Student: What is the target?

Tutor: It is a chordate 3-hydroxyacyl-CoA dehydrogenase, an enzyme of fatty acid oxidation, or possibly one domain of it. The site spans several helices, a strand and nearby loops.

Student: The target sequence is: MKLVEVIKTPMTSQKTFESLLDFSRALGKHPVACKDTPGFIVNRLLVPYLMEVVRLCERGEASKEDIDTAMKLGAGYPMGPFELLDYVGLDTTKFILDGWHEMDSKNPLFQPCPSLNKLVAEKKFGKKSGEGFYKYK

The starting minibinder, our first parent sequence, is: QRRYVIVNVIPDPGQPEDLLDGAKYTKKGDEGKNILYVDDDASDEEIRAKLEKFFDELERRQQ

A model of the two together, with the target as the first chain:
């Protein structure tokens, strides 16, 4: 079943919002409602989680390999967080974080991540570039 | 002019490269592949047609 996030802005009429929910369900989707916030629901929670994963490793509290294993086995994640970062792209992730930081620079969840910035500066964007947190090829 | 945004999130491991596409959205014009805008004055027929086309396109990309 595929998740659809339906975003209601202050300019959105209740009628149009309800039509979006109803038609999404009729088309076989599972809609959820959200206000207009950066990342809506899934990414609004996932991006800060991924950044804390990187920060845990930066503090030397666990290795990236062990963190990936722990999340897969311990929380049932289909992919470890460092594997996921390399798959979605470190440049993409940095672009998103920088945009959210600009919007709310005092939010501790949106603070720049030094390890991420370093890898991107070195052109290590993840799987698409052959190297990110891990090496590929 | 911001009306609606639909973000189709696919938690399937086979499609993780698009997982963060909706997070790029900060304003209209920063949209990714998984975001649909629907005008608030659109008719029910227009909304349904847009959704159907959008979901069909997303389904094809997952193939």
């Amino acid at each position: 079943m595929k998740l659809v996030e339906v975003i209601k802005t202050p300019m959105t009429s209740q009628k149009t919002f309800e039509s979006l929910l109803d038609f999404s369900r009729a088309l076989g989707k599972h809609p959820v409602a959200c206000k207009d916030t950066p990342g809506f629901i899934v990414n609004r929670l996932l991006v800060p989680y991924l950044m804390e994963v990187v920060r845990l490793c930066e503090r030397g509290e666990a290795s990236k390999e062990d963190i990936d294993t722990a999340m897969k086995l311990g929380a049932g994640y289909p992919m470890g967080p460092f594997e996921l970062l390399d798959y979605v792209g470190l440049d993409t992730t940095k672009f998103i974080l920088d945009g959210w930081h600009e919007m709310d620079s005092k939010n501790p969840l949106f603070q720049p991540c030094p390890s991420l910035n370093k890898l991107v500066a070195e052109k290590k964007f993840g799987k698409k570039s052959g190297e990110g947190f891990y090496k590929y090829k | 002019q911001r009306r609606y945004v639909i973000v189709n999130v696919i938690p399937d491991p086979g499609q993780p490269e698009d997982l963060l596409d909706g997070a790029k959205y900060t304003k209209k014009g920063d949209e990714g592949k998984n975001i649909l805008y629907v005008d608030d004055d659109a008719s029910d027929e227009e909304i349904r047609a847009k959704l159907e086309k959008f979901f069909d396109e997303l389904e094809r990309r997952q193939q």

Tutor: All structures and binding effects here are computed, not measured, and may be mistaken.

Student: Round one changes the binder with Leu20→Arg and Ile47→Val. What happens?

Tutor: The pair is predicted to be deleterious. In the first helix, Arg20 trades target Val88 and Ile96 for Thr92 and Phe95, while Val47 in the second helix keeps its partners. A charge probably suits leucine's greasy surroundings poorly.

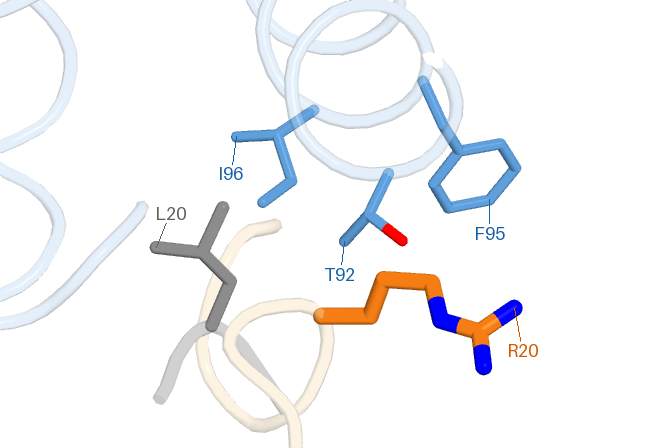
Leu20→Arg near target Thr92, Phe95 and Ile96, with the old side chain overlaid in gray, the new one orange and the target blue. These views use one predicted model apiece and draw its polar contacts as dashes; the text counts only contacts that most of the models share.

Student: What about Arg3→Ala and Tyr25→Arg, both in loops?

Tutor: They are predicted to be beneficial and enter the parent sequence. Ala3 gains a contact with target Met11, whereas Arg25 gives up tyrosine's contact with target Phe40. Neither can be credited alone.

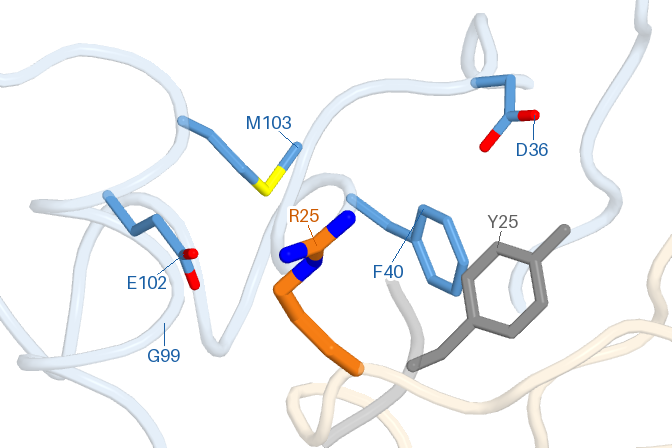
Tyr25→Arg with target Asp36, Phe40 and Met103.

Student: Next, Ala23→Ile and Asp40→Asn?

Tutor: The prediction is deleterious. Helical Ile23 still meets target Asn43 and Ile96, and loop residue Asn40 still hydrogen-bonds to target Ser13 and Thr16. The binder's first strand loses contacts, though the cause is unclear.

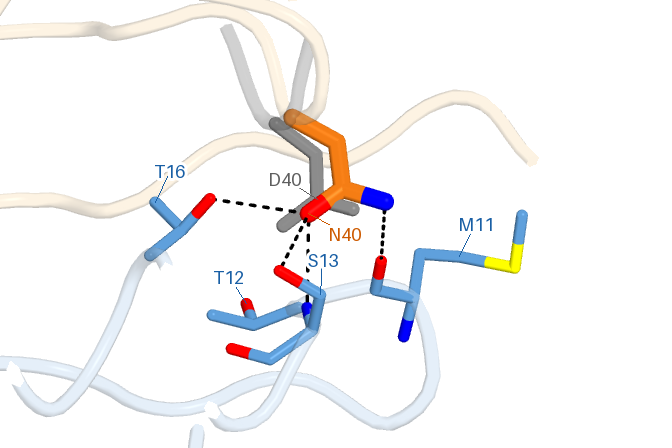
Asp40→Asn with target Met11, Ser13 and Thr16.

Student: And Val7→Asn with Leu58→Ile?

Tutor: These are predicted to be deleterious. On the first strand, polar Asn7 leaves target Leu20, plausibly a poor match for that hydrocarbon surface. In the second helix, Ile58 loses target Met1.

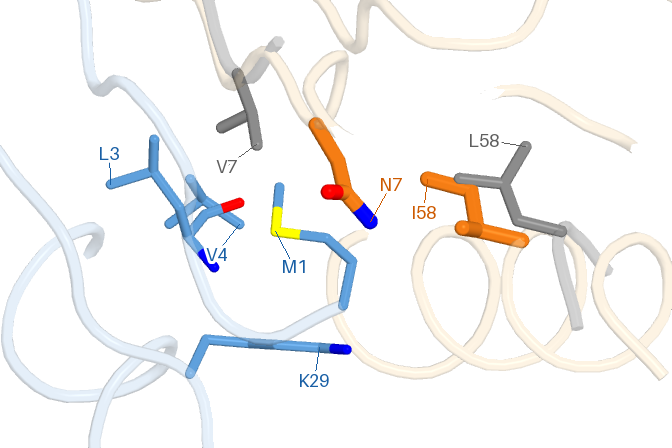
Val7→Asn and Leu58→Ile, old binder overlaid, with target Met1, Leu3 and Val4.

Student: How do Ile6→Met and Ile10→Tyr fare?

Tutor: They are predicted to be neutral, so the parent sequence stays. Both keep their backbone pairing with the target strand. Met6 additionally reaches target Asp36 and Phe40, and Tyr10 hydrogen-bonds to target Glu5, without evident gain.

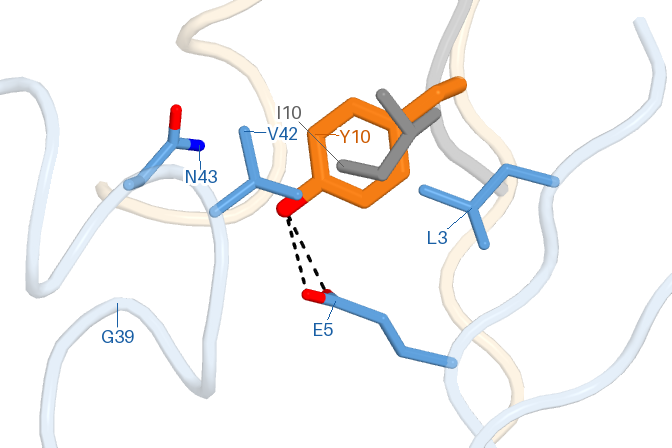
Ile10→Tyr with target Leu3, Glu5 and Val42.

Student: Round six combines Ile10→Met, Asp12→Leu, Leu20→His and Leu58→Phe.

Tutor: That set is predicted to be deleterious. The binder repositions, with Met10 unpaired from target Leu3 and Leu12 lacking aspartate's hydrogen bonds to the target backbone. His20 leaves its hydrophobic patch for target Phe40, and Phe58 loses target Met1.

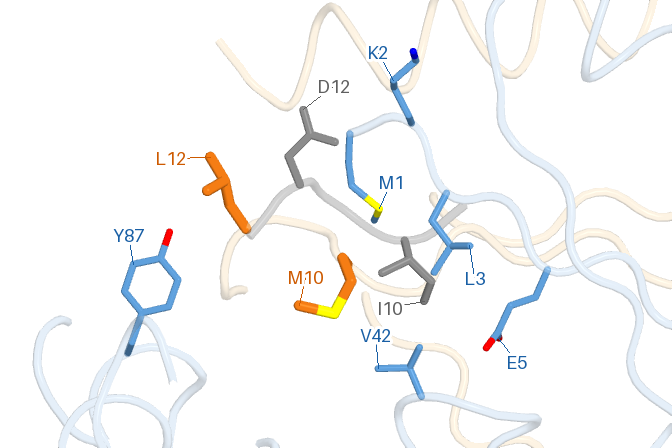
Ile10→Met and Asp12→Leu with target Met1, Leu3, Val42 and Tyr87.

Student: What of Ile10→Phe and Arg60→Lys?

Tutor: A neutral effect is predicted, and neither is kept. Phe10, just past the first strand, retains target Leu3, Glu5 and Val42, suggesting room for a ring. Binder position 60 stays off the interface.

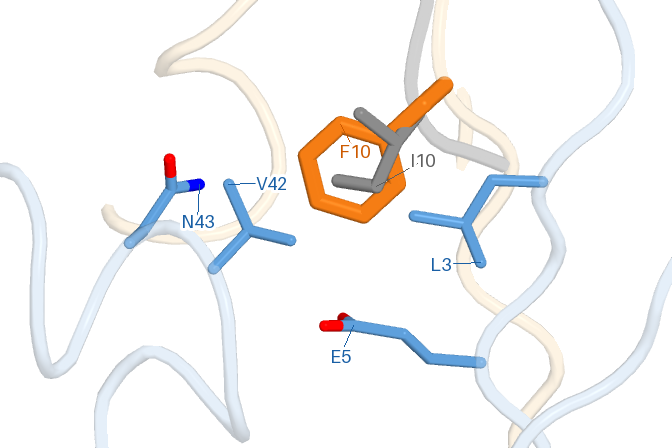
Ile10→Phe with target Leu3, Glu5 and Val42.

Student: Now Ile10→Val, Leu20→Tyr, Asn34→Tyr and Arg48→Gln?

Tutor: Together they are predicted to be deleterious. The binder sits differently, leaving Val10, Tyr20 and Tyr34 without stable partners, although Gln48 retains target Phe23. Losing the hydrophobic anchors at 10 and 20 may explain it.

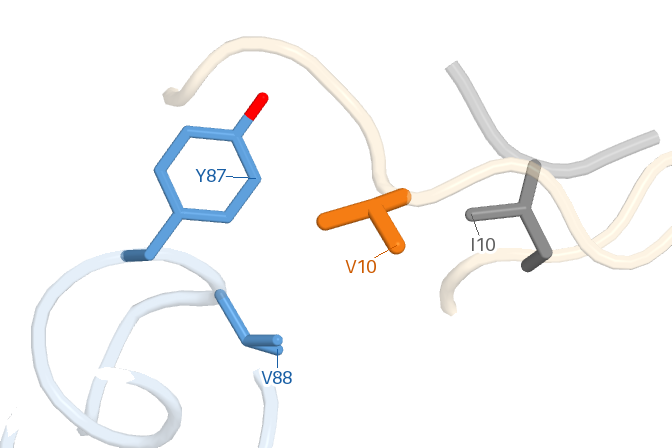
Ile10→Val, old binder overlaid, with target Tyr87 and Val88.

Student: And Pro11→Val, Glu17→Leu, Asn34→Gln and Leu58→Pro?

Tutor: These are predicted to be strongly deleterious. Val11 moves from target Met1 to Leu3, Leu17 stays against target Tyr87, and Gln34 and Pro58 lose target Met1. Proline lacks a backbone hydrogen-bond donor and may disrupt the second helix.

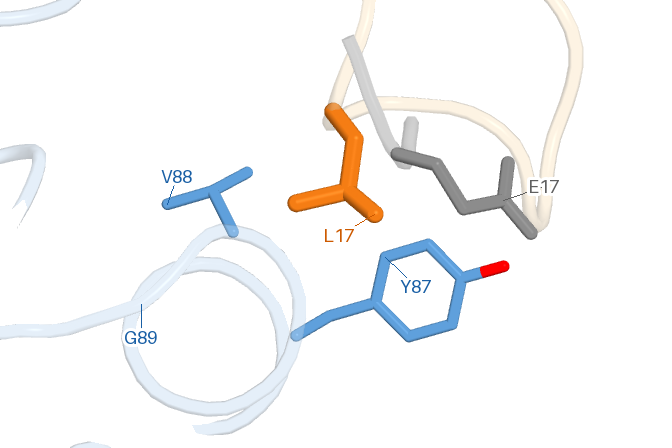
Glu17→Leu with target Tyr87 and Val88.

Student: Round ten brings Gly32→Ser, Asp44→Leu, Ile47→Gln and Arg48→Lys.

Tutor: This combination is predicted to be beneficial and becomes the parent sequence. In the second helix, Leu44 trades target Ser19 and Phe23 for Lys15, Gln47 keeps only target Leu20, and Lys48 keeps target Phe23. Loop residue Ser32 makes no lasting contact. The gain may come indirectly, as binder Leu20 now reaches target Leu46 and Val47.

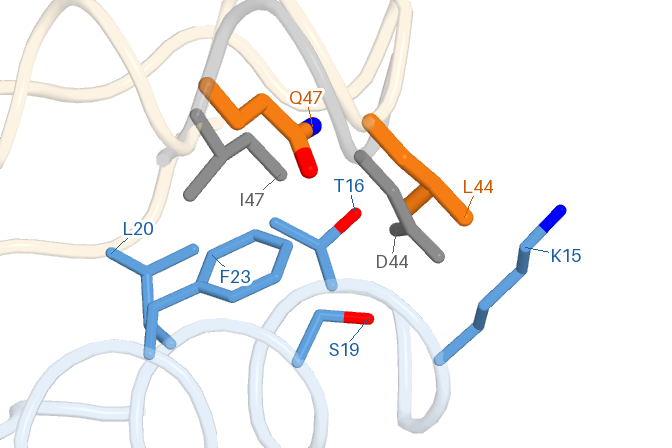
Ile47→Gln and Asp44→Leu with target Lys15, Ser19, Leu20 and Phe23.

Student: What follows from Val5→Met and Lys48→Arg?

Tutor: The predicted effect is strongly deleterious, despite Met5 adding target Val6 and Arg48 hydrogen-bonding to target Ser19. Arginine was present in earlier parent sequences, so I suspect methionine crowds valine's niche by target Phe17 and Leu20.

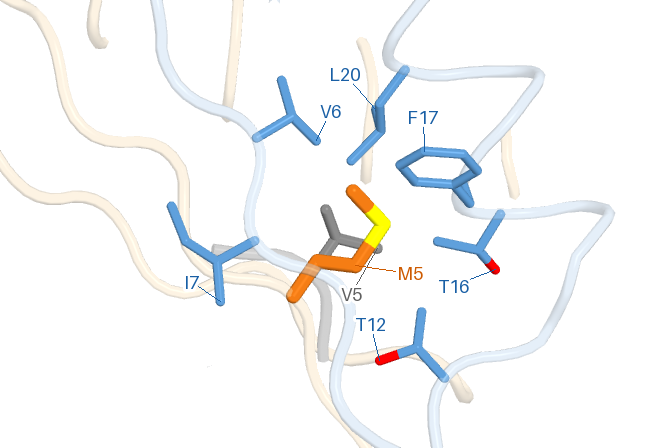
Val5→Met with target Val6, Thr16, Phe17 and Leu20.

Student: How about Glu31→Arg and Glu59→Gln?

Tutor: Both join the parent sequence, as the pair is predicted to be beneficial. Loop residue Arg31 still lies against target Phe95, while helical Gln59 forfeits a salt bridge to target Lys29. These contacts do not explain the improvement.

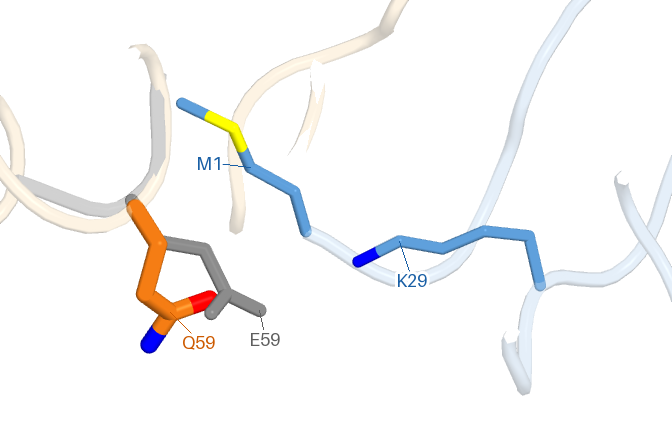
Glu59→Gln with target Met1 and Lys29.

Student: Then Ile6→Lys and Leu19→Trp?

Tutor: They are predicted to be deleterious. Lys6 trades target Thr9 for a salt bridge to Asp36, but Trp19 in the first helix loses target Leu46 and Leu84. Its ring may be too bulky there.

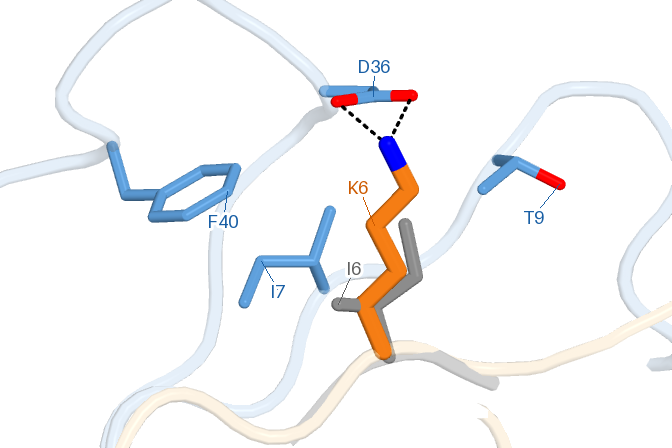
Ile6→Lys with target Ile7, Thr9 and Asp36.

Student: And Ala23→Leu with Arg31→Lys?

Tutor: A strongly deleterious result is predicted. Leu23 loses alanine's backbone hydrogen bonds to target Asn43 and Trp100, and Lys31 leaves target Phe95. Binder Leu20 also loses hydrophobic partners, as though the larger residue props the helix away.

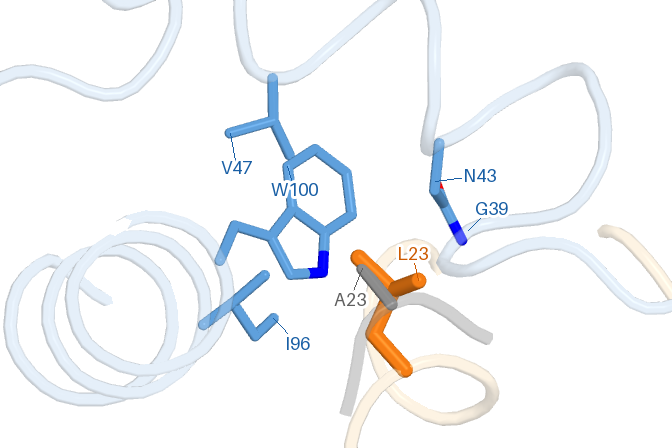
Ala23→Leu with target Asn43, Ile96 and Trp100.

Student: Round fifteen has Val9→Gly, Pro16→Arg, Val38→Leu and Lys48→Tyr.

Tutor: The group is predicted to be strongly deleterious. Gly9 loses target Met1 and Val4, and its flexibility may loosen the first strand. Arg16 adds target Pro78, Leu38 keeps target Leu20, and Tyr48 adds target Leu27, evidently without compensating.

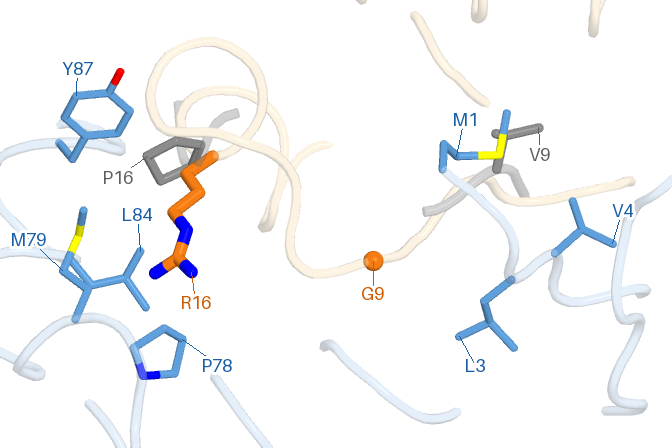
Pro16→Arg and Val9→Gly with target Met1, Val4, Pro78 and Tyr87.

Student: What do Ala3→Pro and Ala23→Arg do?

Tutor: They are predicted to be strongly deleterious. Pro3 keeps target Met11, but Arg23 loses target Asn43, Ile96 and Trp100, only grazing Pro38 and Gly39. Every enlargement at 23 accompanies a decline, suggesting limited space, though none is tested alone.

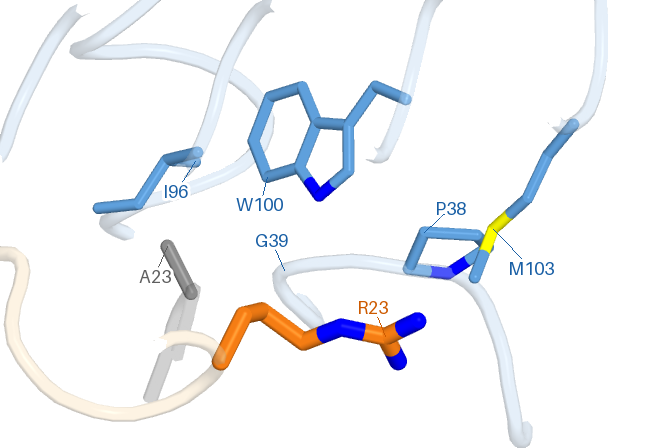
Ala23→Arg, old binder overlaid, with target Pro38, Gly39, Ile96 and Trp100.

Student: And Leu19→Ser with Ile35→Tyr?

Tutor: The prediction is strongly deleterious. Ser19 loses target Asn43, Leu46 and Leu84, probably being too small and polar to replace leucine. On the second strand, Tyr35 retains target Phe40.

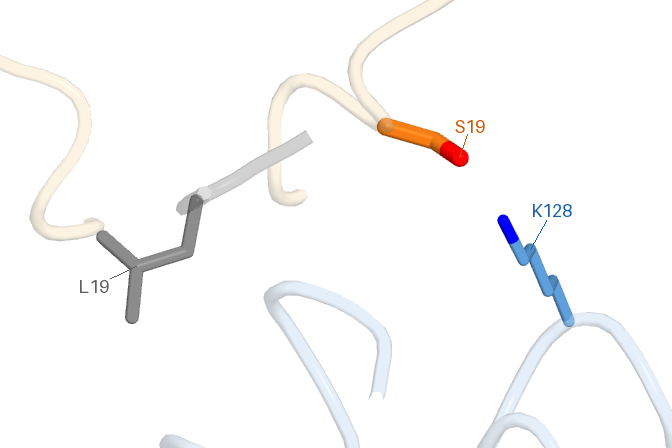
Leu19→Ser, old binder overlaid, with target Lys128.

Student: What about Val9→Ile and Arg25→Met?

Tutor: This pair is predicted to be strongly deleterious. Ile9 keeps target Val4 but loses Met1. In this parent sequence, Arg25 forms a salt bridge with target Asp36, which uncharged Met25 abandons for target Gly99, Trp100 and Met103. Either loss could matter.

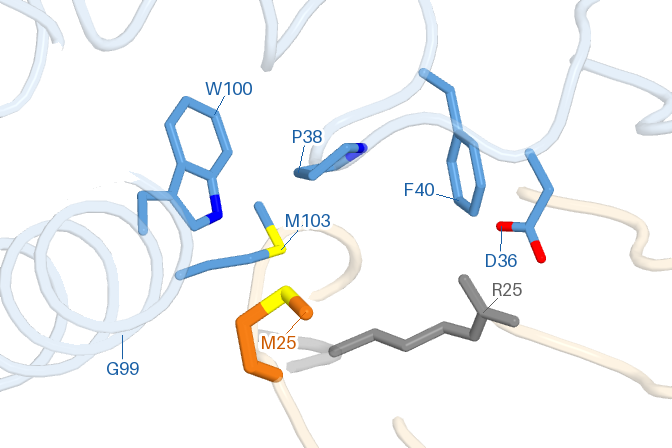
Arg25→Met with target Asp36, Phe40, Trp100 and Met103.

Student: How do Arg2→Tyr, Ala3→Phe, Asp12→Leu and Asp40→His fare?

Tutor: These loop substitutions are predicted to be strongly deleterious. Tyr2 stays peripheral and Phe3 loses target Met11. Leu12 gives up its hydrogen bond to target Met1, and His40 those to target Ser13 and Thr16, plausibly loosening both ends of the paired strand.

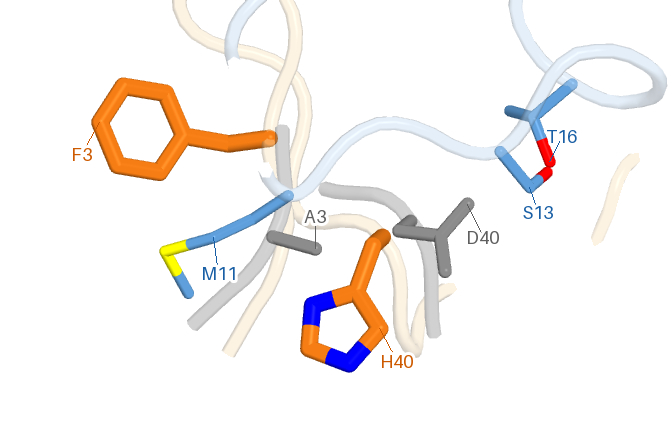
Asp40→His and Ala3→Phe with target Met11, Ser13 and Thr16.

Student: Which design is best overall?

Tutor: The parent sequence from round twelve, which also carries the substitutions of rounds two and ten. It is predicted to bind far better than the start, with a confidently modelled interface.

Its sequence is: QRAYVIVNVIPDPGQPEDLLDGAKRTKKGDRSKNILYVDDDASLEEQKAKLEKFFDELQRRQQ

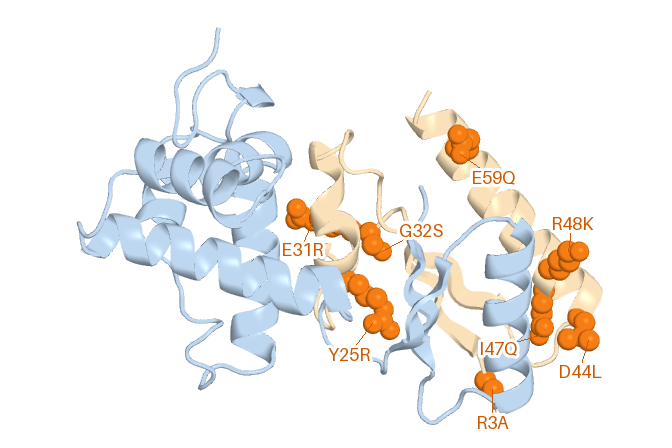
The final complex, target pale blue and binder pale orange, with side chains that differ from the start as orange spheres.

Student: So what does this target want from a binder?

Tutor: The predictions favor a strand whose binder positions 6, 8 and 10 pair with the backbone of target Ile7, Glu5 and Leu3. They favor valines at 5, 7 and 9, and isoleucine or an aromatic ring at 10.

In the binder's first helix, they favor Leu19 against target Leu46 and Leu84, Leu20 among target Val47, Leu50, Val88 and Ile96, and a small Ala23 beside target Asn43 and Trp100. In the second, Leu51 and Phe55 cover the hydrophobic surface around target Leu27. Polar support comes from binder Asp12, Asp40 and Arg25, the last facing target Asp36.

Since the substitutions come in groups, individual preferences remain inferences. Still, the predictions argue against bulk at 23, polar or aromatic replacements at 19 and 20, and glycine or proline within the strand or second helix, respectively. An added contact seems a poor trade if it unseats these anchors.